# Designing a minibinder against a DUF2693 domain-containing protein

Target, a DUF2693 domain-containing protein: MKRTDLSIIMRTAWQMCRATGVTFAECLHKAWQVFKLKIKMRAGIVQFFYLKSSTGELRQAFGTLKDDLCPETKGDDRKPNKHLVTYYDTVAEGWRSFRMFNFVKVI

Starting binder: PPPFLPSREVLRAARRVLSRREFRRWRRRTAALLAGDIPDDDADMRAWIRAMGRIHEYLLRRAAQ

Predicted starting complex, target first:
């Protein structure tokens, strides 16, 4: 982990805390969990769970961010949305996003 | 304002809100994270996260005065 990564995690937790009213410590824990998830997804396919924001229902995901497992995208116009986590779902064969706070766990 | 690590203000806040033992543990974990040592188990991060929450609350109260 680099100093810039830690700063991003802290800033993300702060913004989440303001948006949700949940304590900073809980938001920091969630931001940390998501950071670890992203590291794992850059290395391969990860099985994890999150809650769908529309229904509250649990979703199982087999997601990846590894370059050779993801379809090519046109130039990078994806600005980081600090509230969303985007991943390639290998079962659904498509890109999905979930709100960071709705993350549940990795299997 | 978001707390940023490491800074003089954050270190000062940590010394004020954490016990001597808690401060040493927090500082060691912070240094390990910056060196790339990322624990697999969330339980290993709980104490650090709790400490950061206390530091953050202190800095917020101070900024509001």

Every structure here, and every gain or loss in binding, is a computational estimate rather than a measurement.

## P6E and I38V

Both substitutions fall in binder loops: P6 rests against target R3, and I38 against target M1 and W32. Together they greatly strengthen predicted binding, and this candidate becomes the working design.

E6 forms a salt bridge with target R3, while V38 keeps the isoleucine's partners. Binder L5 also reaches target M10, though binder W48 leaves target L6. The new charge pair is a plausible cause, but neither substitution is tested alone.

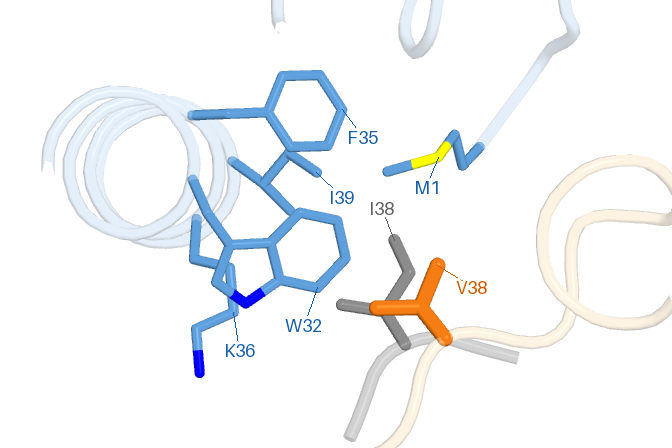
I38V near target M1, W32, F35, K36 and I39, with the old side chain gray, the new one orange and target residues blue. Each close-up shows one of several predicted models, with close polar atoms joined by dashes; the text counts only contacts that most of the models share.

## P2K and E6Y

In the binder's N-terminal loop, P2 lies against target R11 and W14, and E6 pairs with target R3. When it comes to these substitutions, predicted binding gets much worse.

The candidate has no reliable placement on the target. Tyrosine cannot supply the negative charge, and lysine may be repelled by target R11.

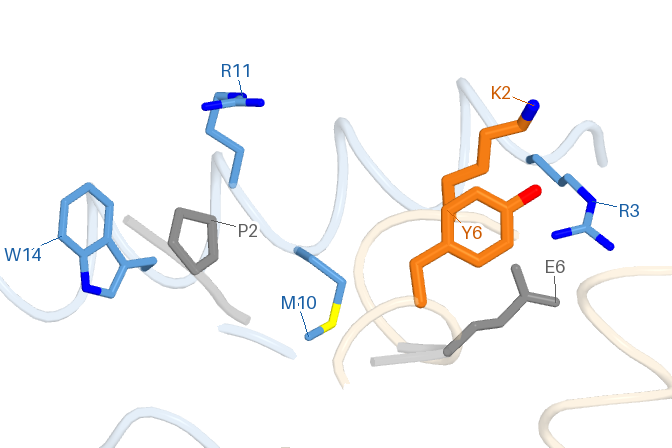
P2K and E6Y overlaid on the working design's pose, near target R3, M10, R11 and W14.

## L34I and V38A

Binder L34, in helix 2, contacts target R3 and L6; V38 covers target M1 and W32. The predicted call is much reduced binding.

I34 keeps only target R3, and A38 has no lasting contact. Moving the leucine's branch and shortening the valine probably leave this nonpolar patch poorly covered.

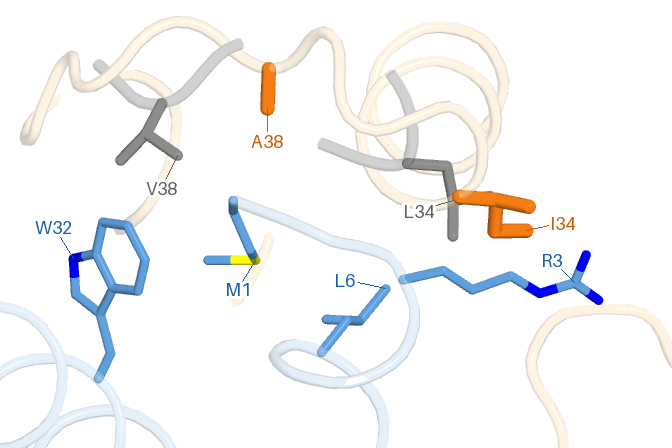
L34I and V38A beside target M1, R3, L6 and W32.

## L33T and H56T

Binder L33, in helix 2, sits against target W32, and H56, in helix 3, against target W14 and F24. In this variant, the binder's modelled hold is far weaker.

No dependable pose emerges. Threonine is short and a poor helix former, so it may fail to cover the aromatic rings at either site.

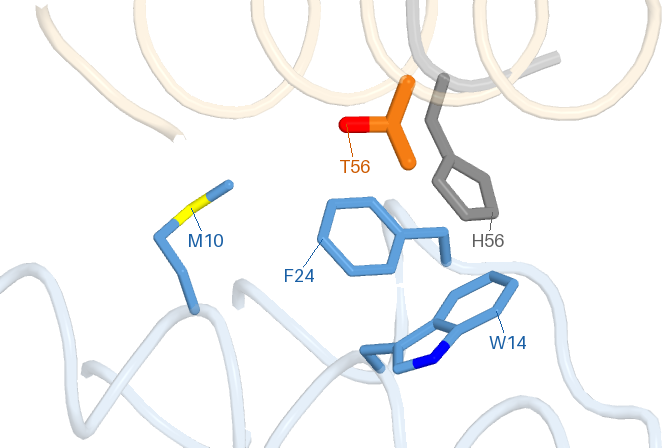
H56T with target M10, W14 and F24.

## E6P and H56E

These substitutions replace the binder's partner for target R3 and its histidine beside target W14 and F24. Against the working design, the candidate likely loses on binding by a wide margin.

Its position is uncertain. Proline removes the salt bridge, but the starting binder docks with proline there, which casts suspicion on placing a carboxylate against aromatic rings.

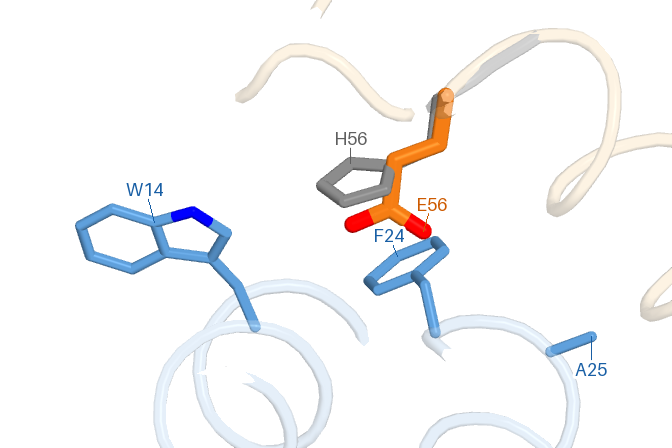
H56E overlaid on the working design's pose, near target W14, F24 and A25.

## E6R and R46S

Binder E6 pairs with target R3, while R46, in helix 3, only grazes target H29. The substitutions sharply weaken predicted binding.

No convincing complex forms in the model. Arginine at position 6 would face another positive charge, a likelier explanation than losing the marginal contact at 46.

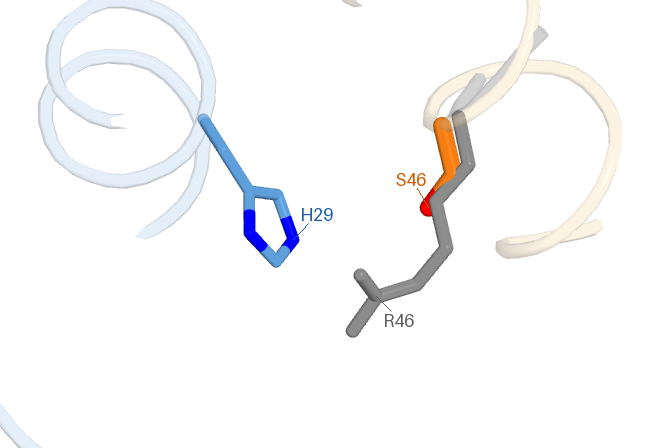
R46S overlaid on the working design's pose, beside target H29.

## L5A and L34F

Both binder leucines touch target L6, with L5 also meeting target M10 and L34 meeting target R3. For this pair, expected binding gets much worse.

The binding arrangement is unresolved. Alanine may leave a gap while phenylalanine crowds the same patch, so extra bulk at one position need not replace bulk lost at another.

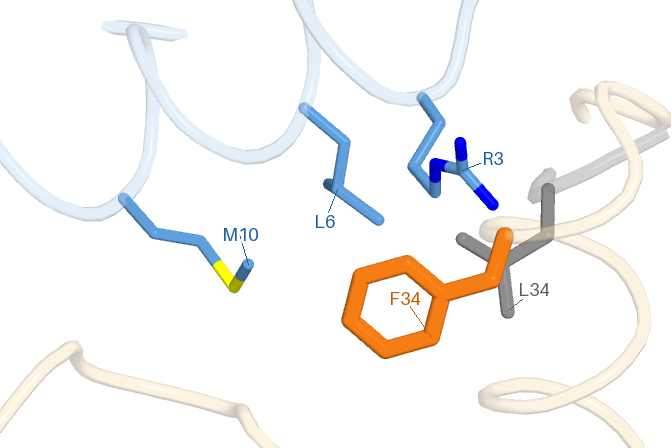
L34F with target R3, L6 and M10.

## D40R and G53V

Binder loop residue D40 brushes target K36, and G53, in helix 3, lightly touches target F24 and A25. The prediction is a large drop in binding.

The candidate finds no trustworthy pose. Even faint contacts can impose limits: arginine may repel the lysine, and valine may not fit where glycine does.

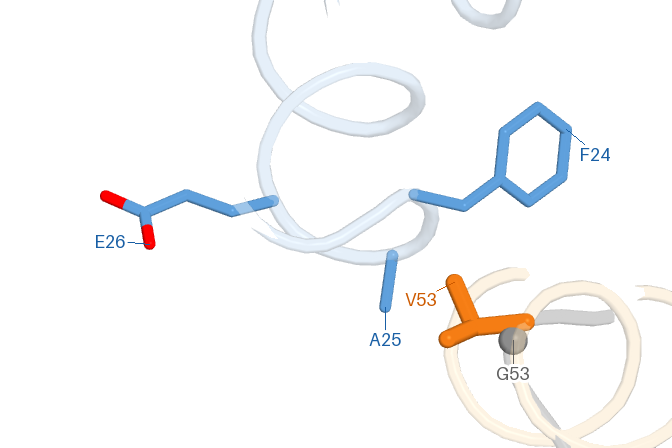
G53V overlaid on the working design's pose, near target F24, A25 and E26.

## E6L and H56Y

Binder E6 again gives up its pairing with target R3, and H56 its place against target W14 and F24. In this variant, the predicted hold is much weaker.

The docking is unreliable. Tyrosine keeps a ring, though a larger one; whether it fits is unclear, because the lost salt bridge could account for the result.

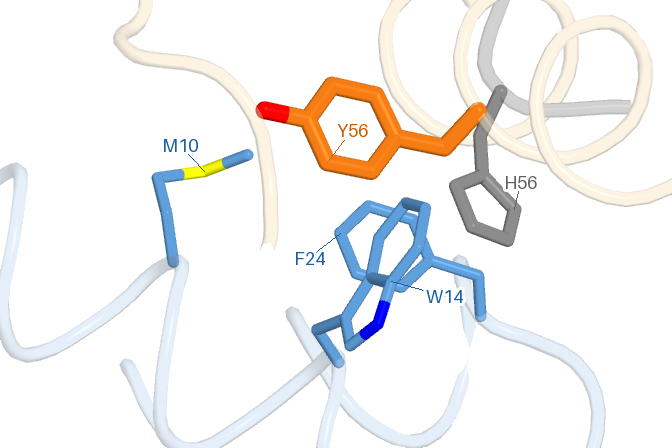
H56Y with target M10, W14 and F24.

## E6L and D40N

These substitutions neutralize two acidic binder loop residues, E6 at target R3 and D40 at the edge of target K36. Against the working design, this candidate is predicted to lose heavily.

Again the pose is undetermined. Since D40N changes shape little and affects a faint contact, the missing glutamate is the stronger suspect.

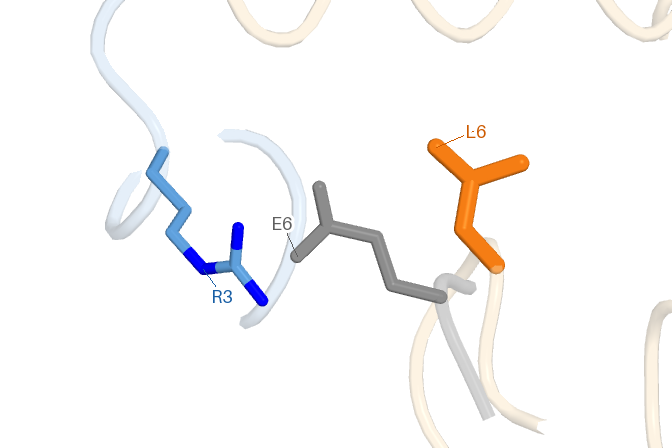
E6L beside target R3.

## D42G and I49V

In binder helix 3, D42 forms a salt bridge with target K36, and I49 nestles against target A25, L28 and H29. The substitutions greatly weaken modelled binding.

G42 makes no stable contact, and V49 keeps target A25 and L28 but loses H29. Both losses probably matter, and glycine may also loosen the helix.

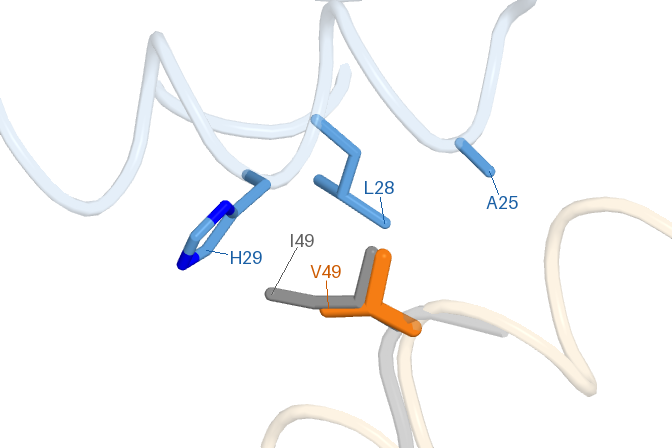
I49V with target A25, L28 and H29.

## P3S and E6M

In the binder's N-terminal loop, P3 skims target M10 and E6 pairs with target R3. With these changes, predicted binding gets far worse.

No clear placement results. Methionine offers length without charge, and serine may make the proline-rich loop more flexible.

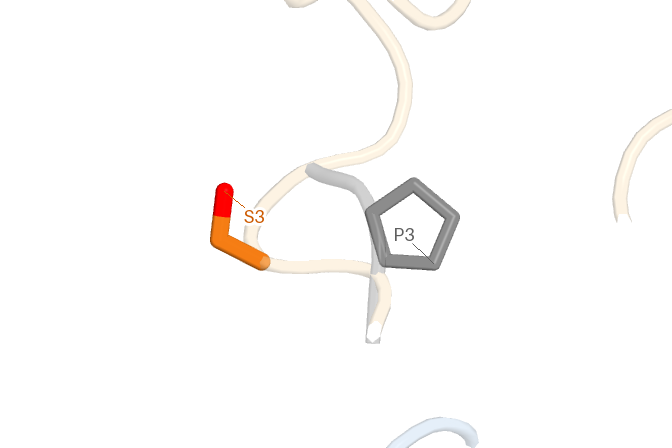
P3S, with no target residue near enough to be drawn.

## A31R and H56E

Binder A31, in helix 2, has no persistent target contact, whereas H56 rests on target W14 and F24. The computed verdict is strongly reduced binding.

The pose is doubtful even though E6 is retained. This supports the inference that glutamate suits position 56 poorly, although A31R could contribute.

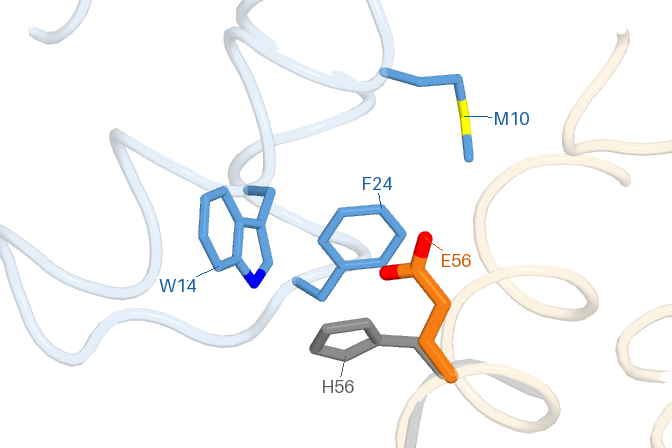
H56E overlaid on the working design's pose, near target M10, W14 and F24.

## D42Y and I49N

Binder D42 pairs with target K36, and I49 contacts target A25, L28 and H29. In this variant, the expected hold is far weaker.

The model cannot place the binder with confidence. Tyrosine removes the charge pair, and asparagine brings a polar amide to a largely nonpolar site.

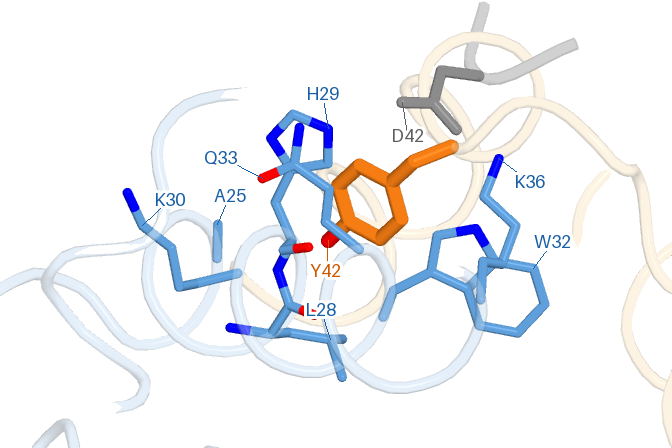
D42Y overlaid on the working design's pose, near target A25, L28, H29, K30, W32, Q33 and K36.

## A32R and D37E

Neither binder A32, in helix 2, nor D37, in the following loop, touches the target consistently. Against the working design, the candidate likely wins on predicted binding, and both substitutions are carried forward.

R32 remains off the interface, and E37 just reaches target M1. These contacts do not explain the gain.

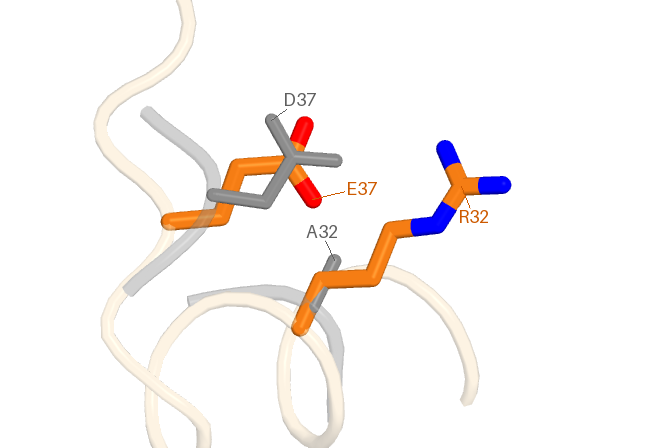
D37E and A32R, with no target residue near enough to be drawn.

## P1Q and H56Q

Binder P1 grazes target W14, and H56 now rests on target F24. The substitutions weaken predicted binding considerably, so the working design stands.

Q1 has no steady partner, while Q56 touches both target W14 and F24. The contacts alone do not account for the loss; perhaps a flexible amide fits these rings less well than histidine does.

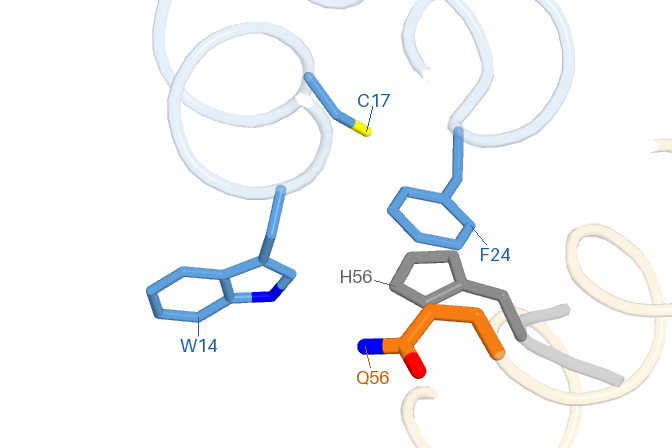
H56Q with target W14, C17 and F24.

## P1Q and F4D

In the N-terminal loop, binder P1 lightly touches target W14, and F4 by now has no lasting target contact. When it comes to this pair, predicted binding gets better, and the candidate becomes the working design.

Q1 forms a backbone hydrogen bond with target W14, while D4 stays out of contact. Binder P2 and P3 gain packing against target M10, and P3 also against target F24, suggesting that the loop settles more closely. P1Q appears in the previous candidate too, so H56Q is the likelier cause of that loss, though the gain here cannot be assigned to either substitution.

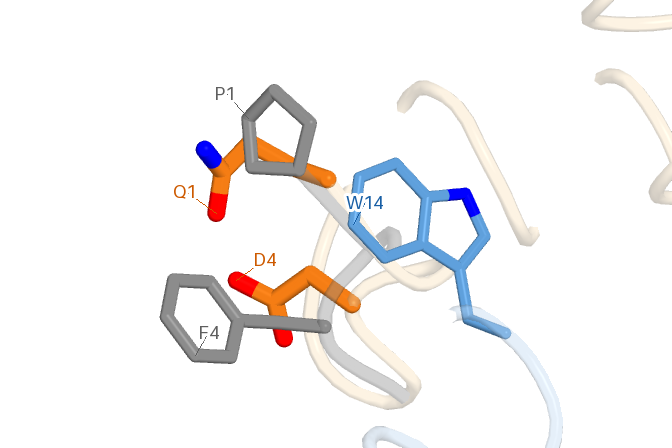
P1Q and F4D with target W14.

## The resulting design

The best design overall carries P1Q, F4D, P6E, A32R, D37E and I38V. Its predicted binding is far better than the starting binder's, and its interface is modelled with confidence.

Final sequence: QPPDLESREVLRAARRVLSRREFRRWRRRTARLLAGEVPDDDADMRAWIRAMGRIHEYLLRRAAQ

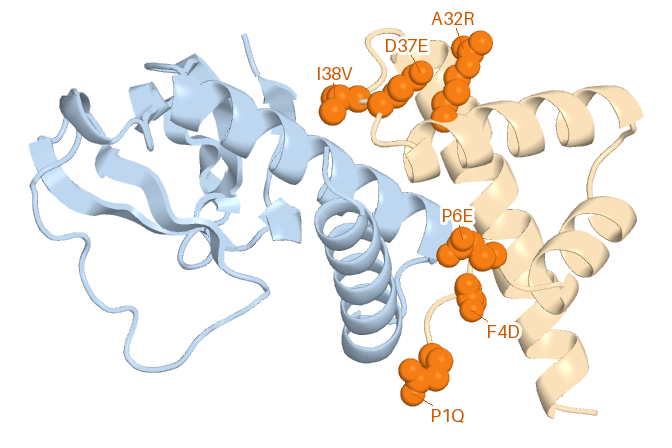
The final complex, with the target pale blue, the binder pale orange and side chains that differ from the start as orange spheres.

## What this target wants from a binder

The predictions favor nonpolar packing supported by acidic partners for the target's basic residues: binder E6 for target R3, and binder D42 for target K36. Every candidate that replaces either acid fares much worse, though always alongside another substitution.

For packing, they favor binder L5 and L34 at target L6, L33 and V38 at target M1, and I49 across target A25, L28 and H29. Binder P39 and M45 cover target W32, and M52 meets target L28. Binder P2 and P3 lie on the surface around target M10, with Q1 bonding to target W14. Histidine remains the preferred residue at binder position 56, against target F24; candidates with threonine, glutamate, tyrosine or glutamine there all fall well behind.

The predictions argue against positive charges facing target R3, R11 or K36, against shrinking the packing residues or making them polar, and against added bulk at binder L34 or G53.